# Minibinder variants against a DUF992 domain-containing protein

The target is a DUF992 domain-containing protein from Hyphomicrobiales.

Target sequence: MNWLRIAAVAVLSGCAFPAAAKDAVSCGGAAMLGGAQLNCSHVEAKAPPQFCSFSWALHMATGDQKIVEGSFLLPPGAANVQVYQGGGFDRAMSDPIVICRGTK

Starting binder sequence: HETLEEIFFAIDREWEERARALGVRKVSFAMNSDDPDEPEKMFFILLEAPPLSPENERRLREIAEEVTREFRRKLAER

Modelled complex:
Amino acid sequence: MNWLRIAAVAVLSGCAFPAAAKDAVSCGGAAMLGGAQLNCSHVEAKAPPQFCSFSWALHMATGDQKIVEGSFLLPPGAANVQVYQGGGFDRAMSDPIVICRGTK
Amino acid sequence: HETLEEIFFAIDREWEERARALGVRKVSFAMNSDDPDEPEKMFFILLEAPPLSPENERRLREIAEEVTREFRRKLAER
């Protein structure tokens, strides 16, 4: 039995509404065979561009773990932008931590 | 000395202005540190652009290389 099937059932039943988006930037990370990628959207059309930093714990295909870090700037309305892509990883050890702020 | 955020905004402004001259309407900019041989790996992202001629694509790559050198210079001065 696959752990992902159980998680997908629970998520679909309750967490899909966007009614309380408090942050202007929403990100999703995927780490699987061949690599890892982080995609982000700036979902607040009237907010200023967002400067963001991220930290993400990933499992290397060699057996070690590594924390990857980066920064990016997203204009309002940017959708599903790949702000990170890296190889040599096979799974995530955590969700990505993304911290953003808007400045002029 | 500039903060990382100030450097990012300055670099993004230069990248956007030069890309706009070639018809690109919206851009983004990222930096990662997952490669020990290239600790500030940079990504120049085109978010909204018309189809670009091969010459304009080449010019964008040249601009990206120039902006990368400026970004790394600013980081080294921090």

All structures and binding effects described here are predicted by computation rather than measured in a laboratory.

Variant 1. The binder mutations Glu5→Ile, Val27→Ala and Ser28→Ala together leave predicted affinity about unchanged. In the binder's first helix, Ile5 still rests against target Phe51 and Arg101 but cannot form glutamate's salt bridge to the arginine. In its first strand, position 27 only grazes the target either way, and Ala28 lacks the hydroxyl that hydrogen-bonds to the backbone of target Leu73. The contacts do not explain why these losses are tolerated. The starting design remains the incumbent, the best design so far and the basis for the next variant.

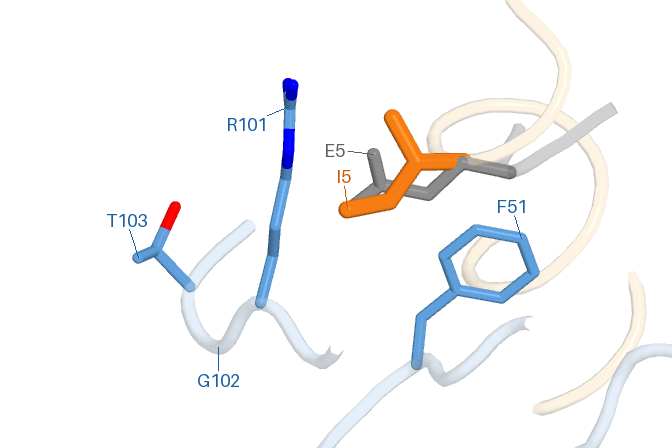
Glu5→Ile beside target Phe51, Arg101 and Thr103, with the old side chain gray, the new one orange and target residues blue. The close-ups each come from a single predicted structure, whose polar contacts are dashed; the discussion ignores those that don't recur across predictions.

Variant 2. Met31→Gln, in the binder's first strand, is computed to be unfavorable. Met31 shares a backbone hydrogen bond with target Ser71, as residues in paired strands do. Glutamine has the same backbone, so its more polar side chain may be responsible, but the variant has no reliable modelled pose to show how.

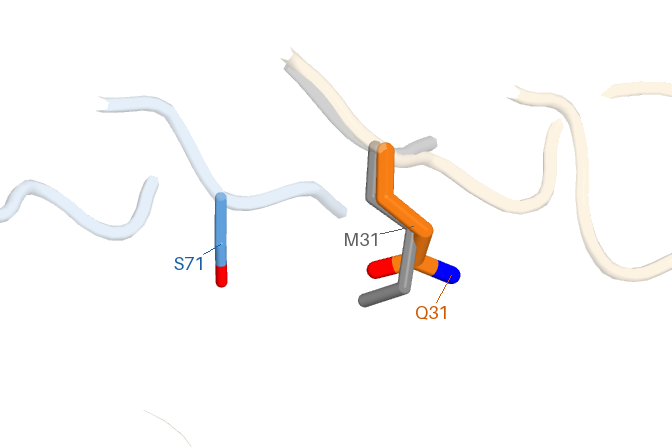
Met31→Gln beside target Ser71.

Variant 3. With Ser28→Tyr, the binder ranks lower than the incumbent. The small serine hydrogen-bonds to the backbone of target Leu73, and a bulky ring may fit poorly so close to the target strand. This is tentative, because the variant's placement on the target is uncertain.

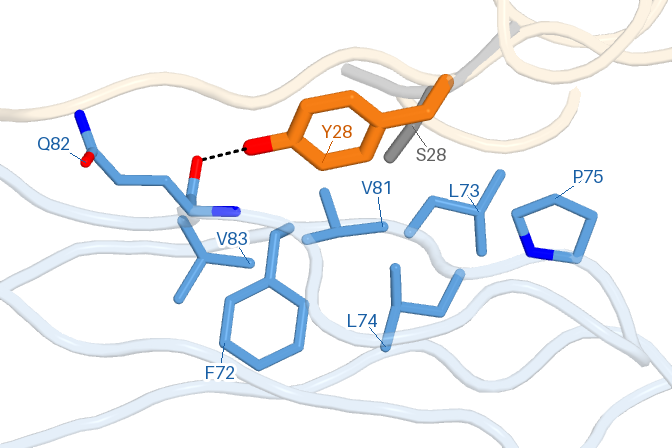
Ser28→Tyr with target Phe72 to Pro75 and Val81 to Val83.

Variant 4. Phe29→Met and Asn32→Ala both alter the binder's first strand, and predicted affinity rises sharply. Position 29 keeps its backbone hydrogen bond to target Leu73. Ala32 lies against target Tyr84, as asparagine does, and binder Phe43 now meets that ring too. A small nonpolar residue may allow closer packing around the tyrosine, although neither mutation is tested alone. This variant becomes the incumbent.

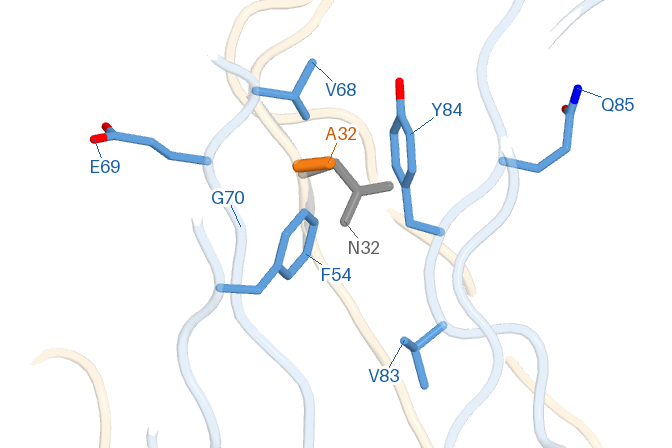
Asn32→Ala among target residues including Phe54, Val68, Val83 and Tyr84.

Variant 5. Ala32→Gly is expected to hurt greatly. Without its methyl group, the binder residue loses target Tyr84 and only brushes target Glu69. Binder Ser33 also loses its hydrogen bonds to that glutamate, and binder Ala30 leaves target Val83, although binder Phe9 gains contact with target Phe51. Alanine probably supplies both packing and a steadier strand than flexible glycine can, and it stays.

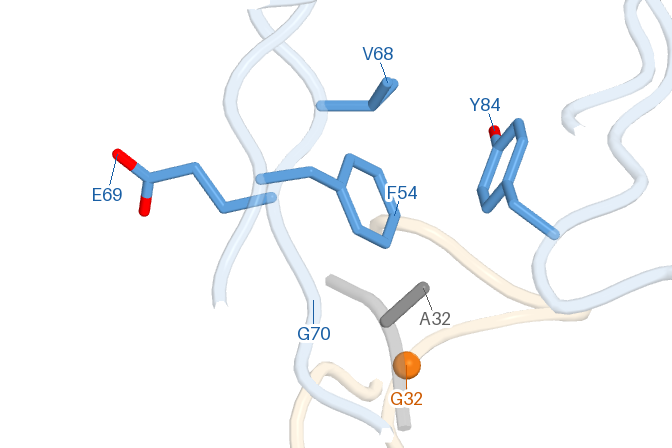
Ala32→Gly with target Phe54, Val68, Glu69, Gly70 and Tyr84.

Variant 6. For Glu5→Leu with Phe8→Lys, both in the binder's first helix, the predicted effect is strongly negative. In the incumbent, Glu5 pairs with target Arg101, while Phe8 sits against target Phe51, Ser71, Phe72 and Leu73. The variant yields no dependable pose. Losing a salt bridge and placing a charge on a largely nonpolar patch are both plausible costs, and they cannot be separated here.

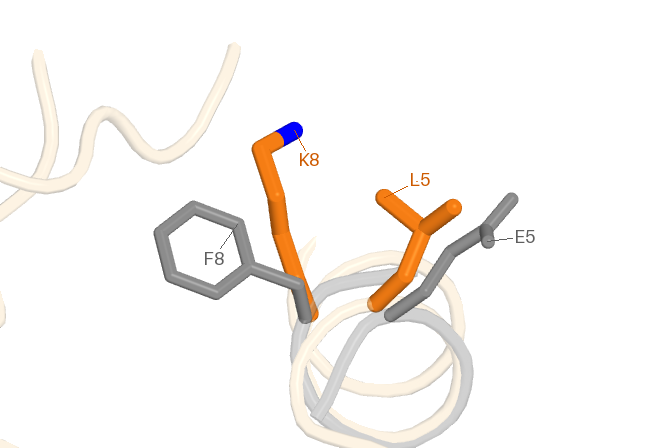
Phe8→Lys and Glu5→Leu, with the old binder overlaid on the new pose.

Variant 7. Combining Ser28→Leu and Ser33→Asn in the binder's first strand is computed to be unfavorable. Leu28 trades the hydrogen bond to target Leu73 for packing against target Leu74. Asn33 keeps serine's bonds to target Glu69 and adds further contact with it. Binder Met31 gains packing with target Ser71, but binder Ala30 and Ile45 lose target Val83 and Val81, respectively. New contacts at a mutated site can evidently come with losses elsewhere, and the incumbent stands.

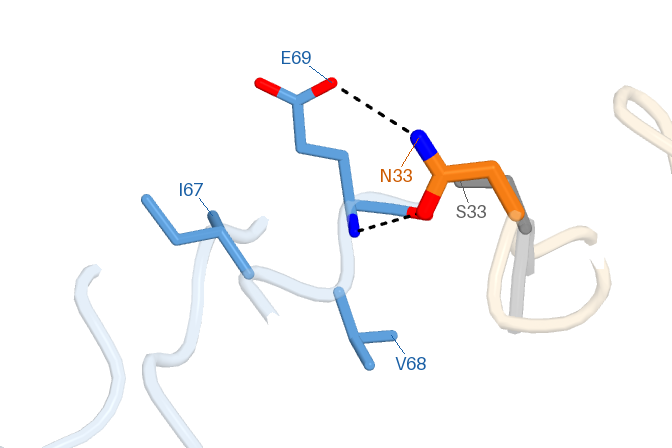
Ser33→Asn alongside target Ile67, Val68 and Glu69.

Variant 8. A binder carrying Phe8→Trp, Lys26→Leu and Ala32→Asn ranks far lower. It cannot be placed on the target with confidence, so only the old contacts offer clues. Tryptophan may be too large for the site by target Phe51 and Phe72. Lys26, in the binder's first strand, lies against target Pro75 and hydrogen-bonds to the backbone of target Pro76, a bond that leucine's side chain cannot make. Asn32 undoes part of variant 4. Any of these could contribute.

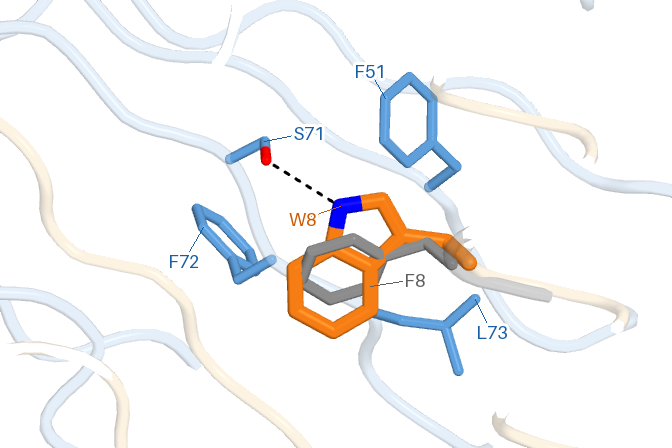
Phe8→Trp with target Phe51, Ser71, Phe72 and Leu73, the old binder overlaid on the new pose.

Variant 9. Ser33→Arg is expected to help. The binder keeps its backbone pairing with target Glu69 while giving up the bond from serine's side chain. A positive charge may suit the neighborhood of that glutamate, but no salt bridge is modelled, so the contacts leave the gain unexplained. Arg33 joins the incumbent.

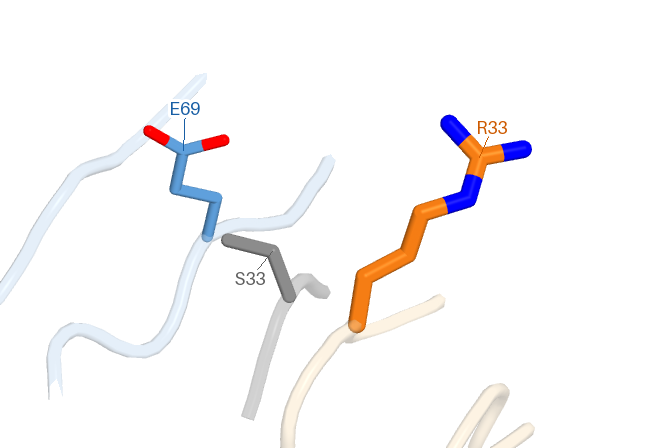
Ser33→Arg beside target Glu69.

Variant 10. With Leu4→Phe, early in the binder's first helix, predicted affinity rises. Leucine contacts target Phe51, whereas phenylalanine reaches target Ser71. Meanwhile binder Phe9 gains target Phe51, and binder Glu5 loses target Thr103. The larger ring may settle the helix more snugly on this surface. Phe4 is carried forward.

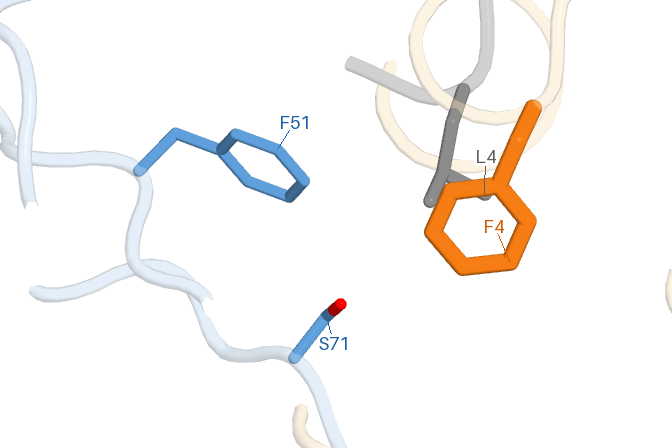
Leu4→Phe with target Phe51 and Ser71.

Variant 11. Asp34→Glu, in the loop after the binder's first strand, is computed to be roughly neutral. Both acids lie against target Val68 and Tyr84 and hydrogen-bond to the tyrosine, which may be why they perform alike. A bond from the binder backbone to target Lys66 disappears with no evident net cost. The incumbent keeps Asp34.

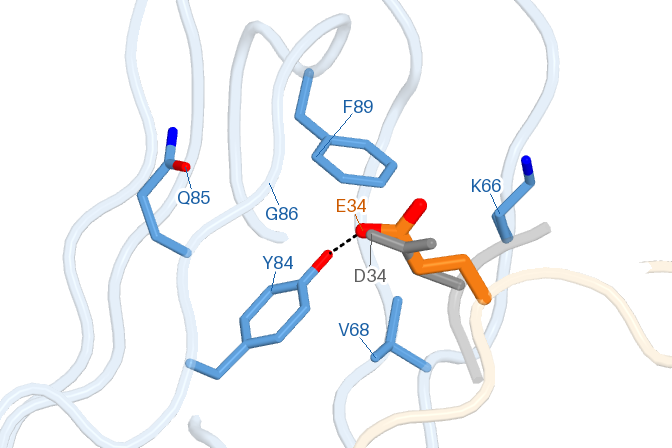
Asp34→Glu among target residues including Lys66, Val68, Tyr84 and Phe89.

Variant 12. The Met31→Ala binder ranks about level with the incumbent, which is retained. The hydrogen bond to target Ser71 survives because it joins backbone atoms. Methionine's length therefore seems dispensable. Taken with the glutamine in variant 2, tested in an earlier background, this suggests that nonpolar character matters more here than size.

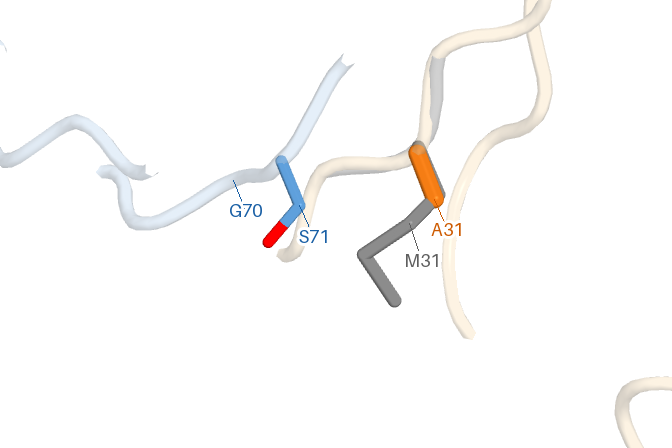
Met31→Ala next to target Gly70 and Ser71.

Variant 13. Glu5→Gln and Phe8→Val come with Leu47→Tyr in the binder's second strand, and predicted affinity falls steeply. Gln5 stays against target Phe51 but has no salt bridge to target Arg101. Val8 touches target Phe51 and Leu73 but misses target Ser71 and Phe72. Tyr47 adds target Ala78 to its neighbors, target Pro75 and Val81. Binder Phe4 and Lys26 also lose packing against target Ser71 and Pro75, respectively. A poorer fit of the helix is a reasonable reading, though no single mutation can be blamed.

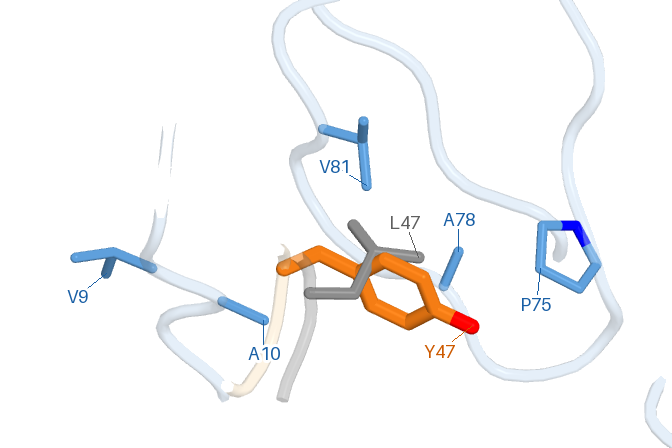
Leu47→Tyr with target residues including Pro75, Ala78 and Val81, the old binder overlaid on the new pose.

Variant 14. Asp12→Met, in the binder's first helix, has little predicted effect. Either side chain rests on target Leu73. Methionine might look like the more natural partner for a leucine, but this position seems fairly indifferent to polarity, and the incumbent is unchanged.

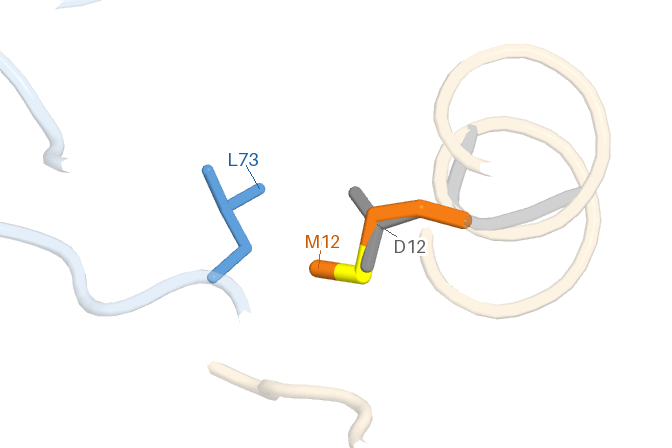
Asp12→Met beside target Leu73, the old binder overlaid on the new pose.

Variant 15. Glu5→Val alone is computed to be highly unfavorable. Binder Glu5 contacts target Phe51 and forms the salt bridge to target Arg101, and with valine no trustworthy pose emerges. It is tempting to blame the lost charge, or valine's branched shape, which suits helices poorly. However, isoleucine shares both traits and is tolerated in variant 1. Its extra carbon or the different surrounding sequence may matter, but the contacts do not settle this.

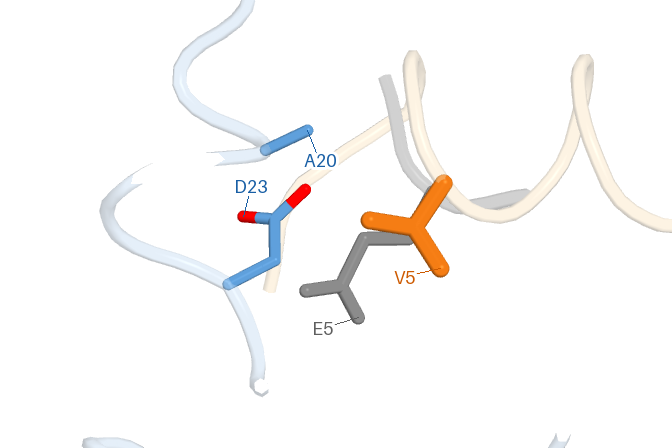
Glu5→Val with target Ala20 and Asp23, the old binder overlaid on the new pose.

Variant 16. Together, Phe4→Gln, Asp34→Ser and Lys41→Arg have a large negative predicted effect. Binder Gln4 makes no lasting contact with the target, and binder Phe8 loses target Ser71. Ser34 gives up the packing against target Val68 and Tyr84 and the hydrogen bond to the latter. Arg41, in the binder's second strand, preserves lysine's bond to the backbone of target Gln85. The losses in helix and loop probably outweigh a new salt bridge between binder Asp35 and target Lys66.

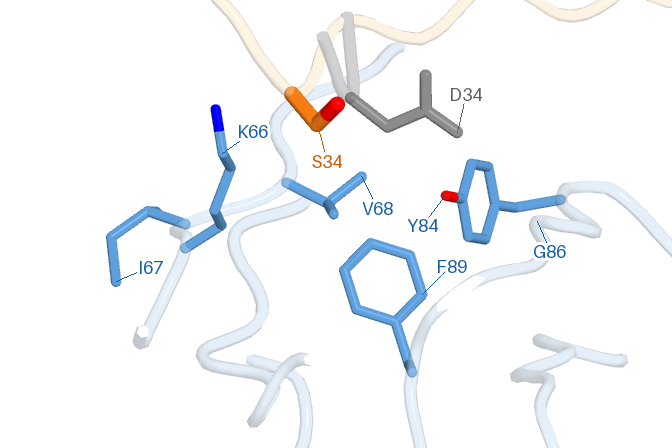
Asp34→Ser among target residues including Lys66, Val68, Tyr84 and Phe89.

Variant 17. With Asp12→His, Asp34→Glu and Glu40→Pro, the binder ranks higher and becomes the incumbent. His12 keeps the contact with target Leu73, and Glu34 holds target Val68 and Tyr84 while dropping the bond to target Lys66. Position 40, in a binder loop, has no consistent target contact before or after. Asp34→Glu alone is neutral in variant 11, which points to the other mutations or to the combination. Proline might stiffen the loop, but the contacts show no clear cause.

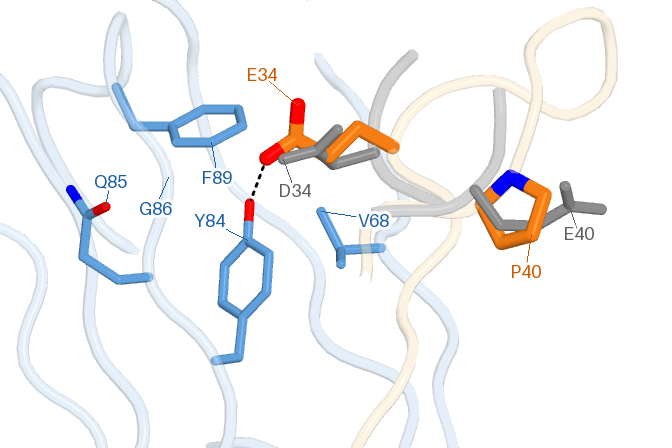
Asp34→Glu and Glu40→Pro, with target residues including Val68, Tyr84 and Phe89.

Variant 17 is the best design overall and ranks far higher than the start, with a confidently predicted interface. It carries Leu4→Phe, Asp12→His, Phe29→Met, Asn32→Ala, Ser33→Arg, Asp34→Glu and Glu40→Pro.

Final binder sequence: HETFEEIFFAIHREWEERARALGVRKVSMAMAREDPDEPPKMFFILLEAPPLSPENERRLREIAEEVTREFRRKLAER

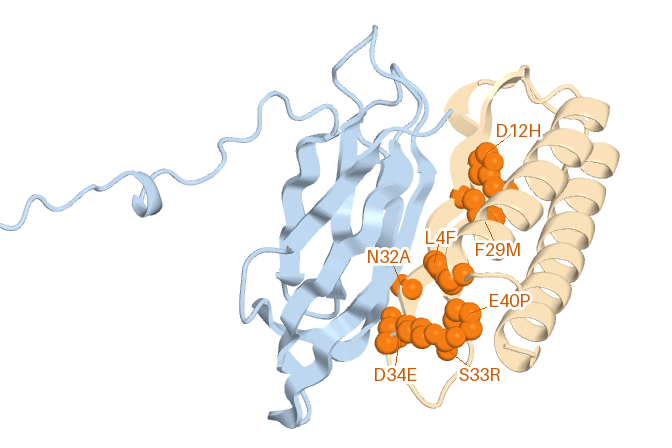
The whole final complex, with the target pale blue, the binder pale orange and side chains that differ from the start as orange spheres.

Against this target, the predictions favor a binder strand whose positions 29, 31 and 33 pair through the backbone with target Leu73, Ser71 and Glu69. Along that strand they favor alanine at 32, against target Tyr84, and arginine at 33. Methionine at 29 is supported only together with Ala32, position 31 accepts methionine or alanine, and small residues appear safest at 28. Nearby, either acid at binder position 34 engages target Val68 and Tyr84, while the nonpolar Phe43, Ile45 and Leu47 of the binder's second strand cover target Tyr84, Val81 and Pro75.

On the binder helix, the predictions favor phenylalanines at 4 and 8, which join Phe9 over the patch formed by target Phe51 and Ser71 to Leu73. Glutamate at 5, facing target Arg101, is the safest choice, while position 12 is more permissive. The binder residues most clearly disfavored are glycine at 32, valine at 5, glutamine at 31 and tyrosine at 28. Replacing binder Phe8 also looks risky, although that evidence comes only from variants with several mutations.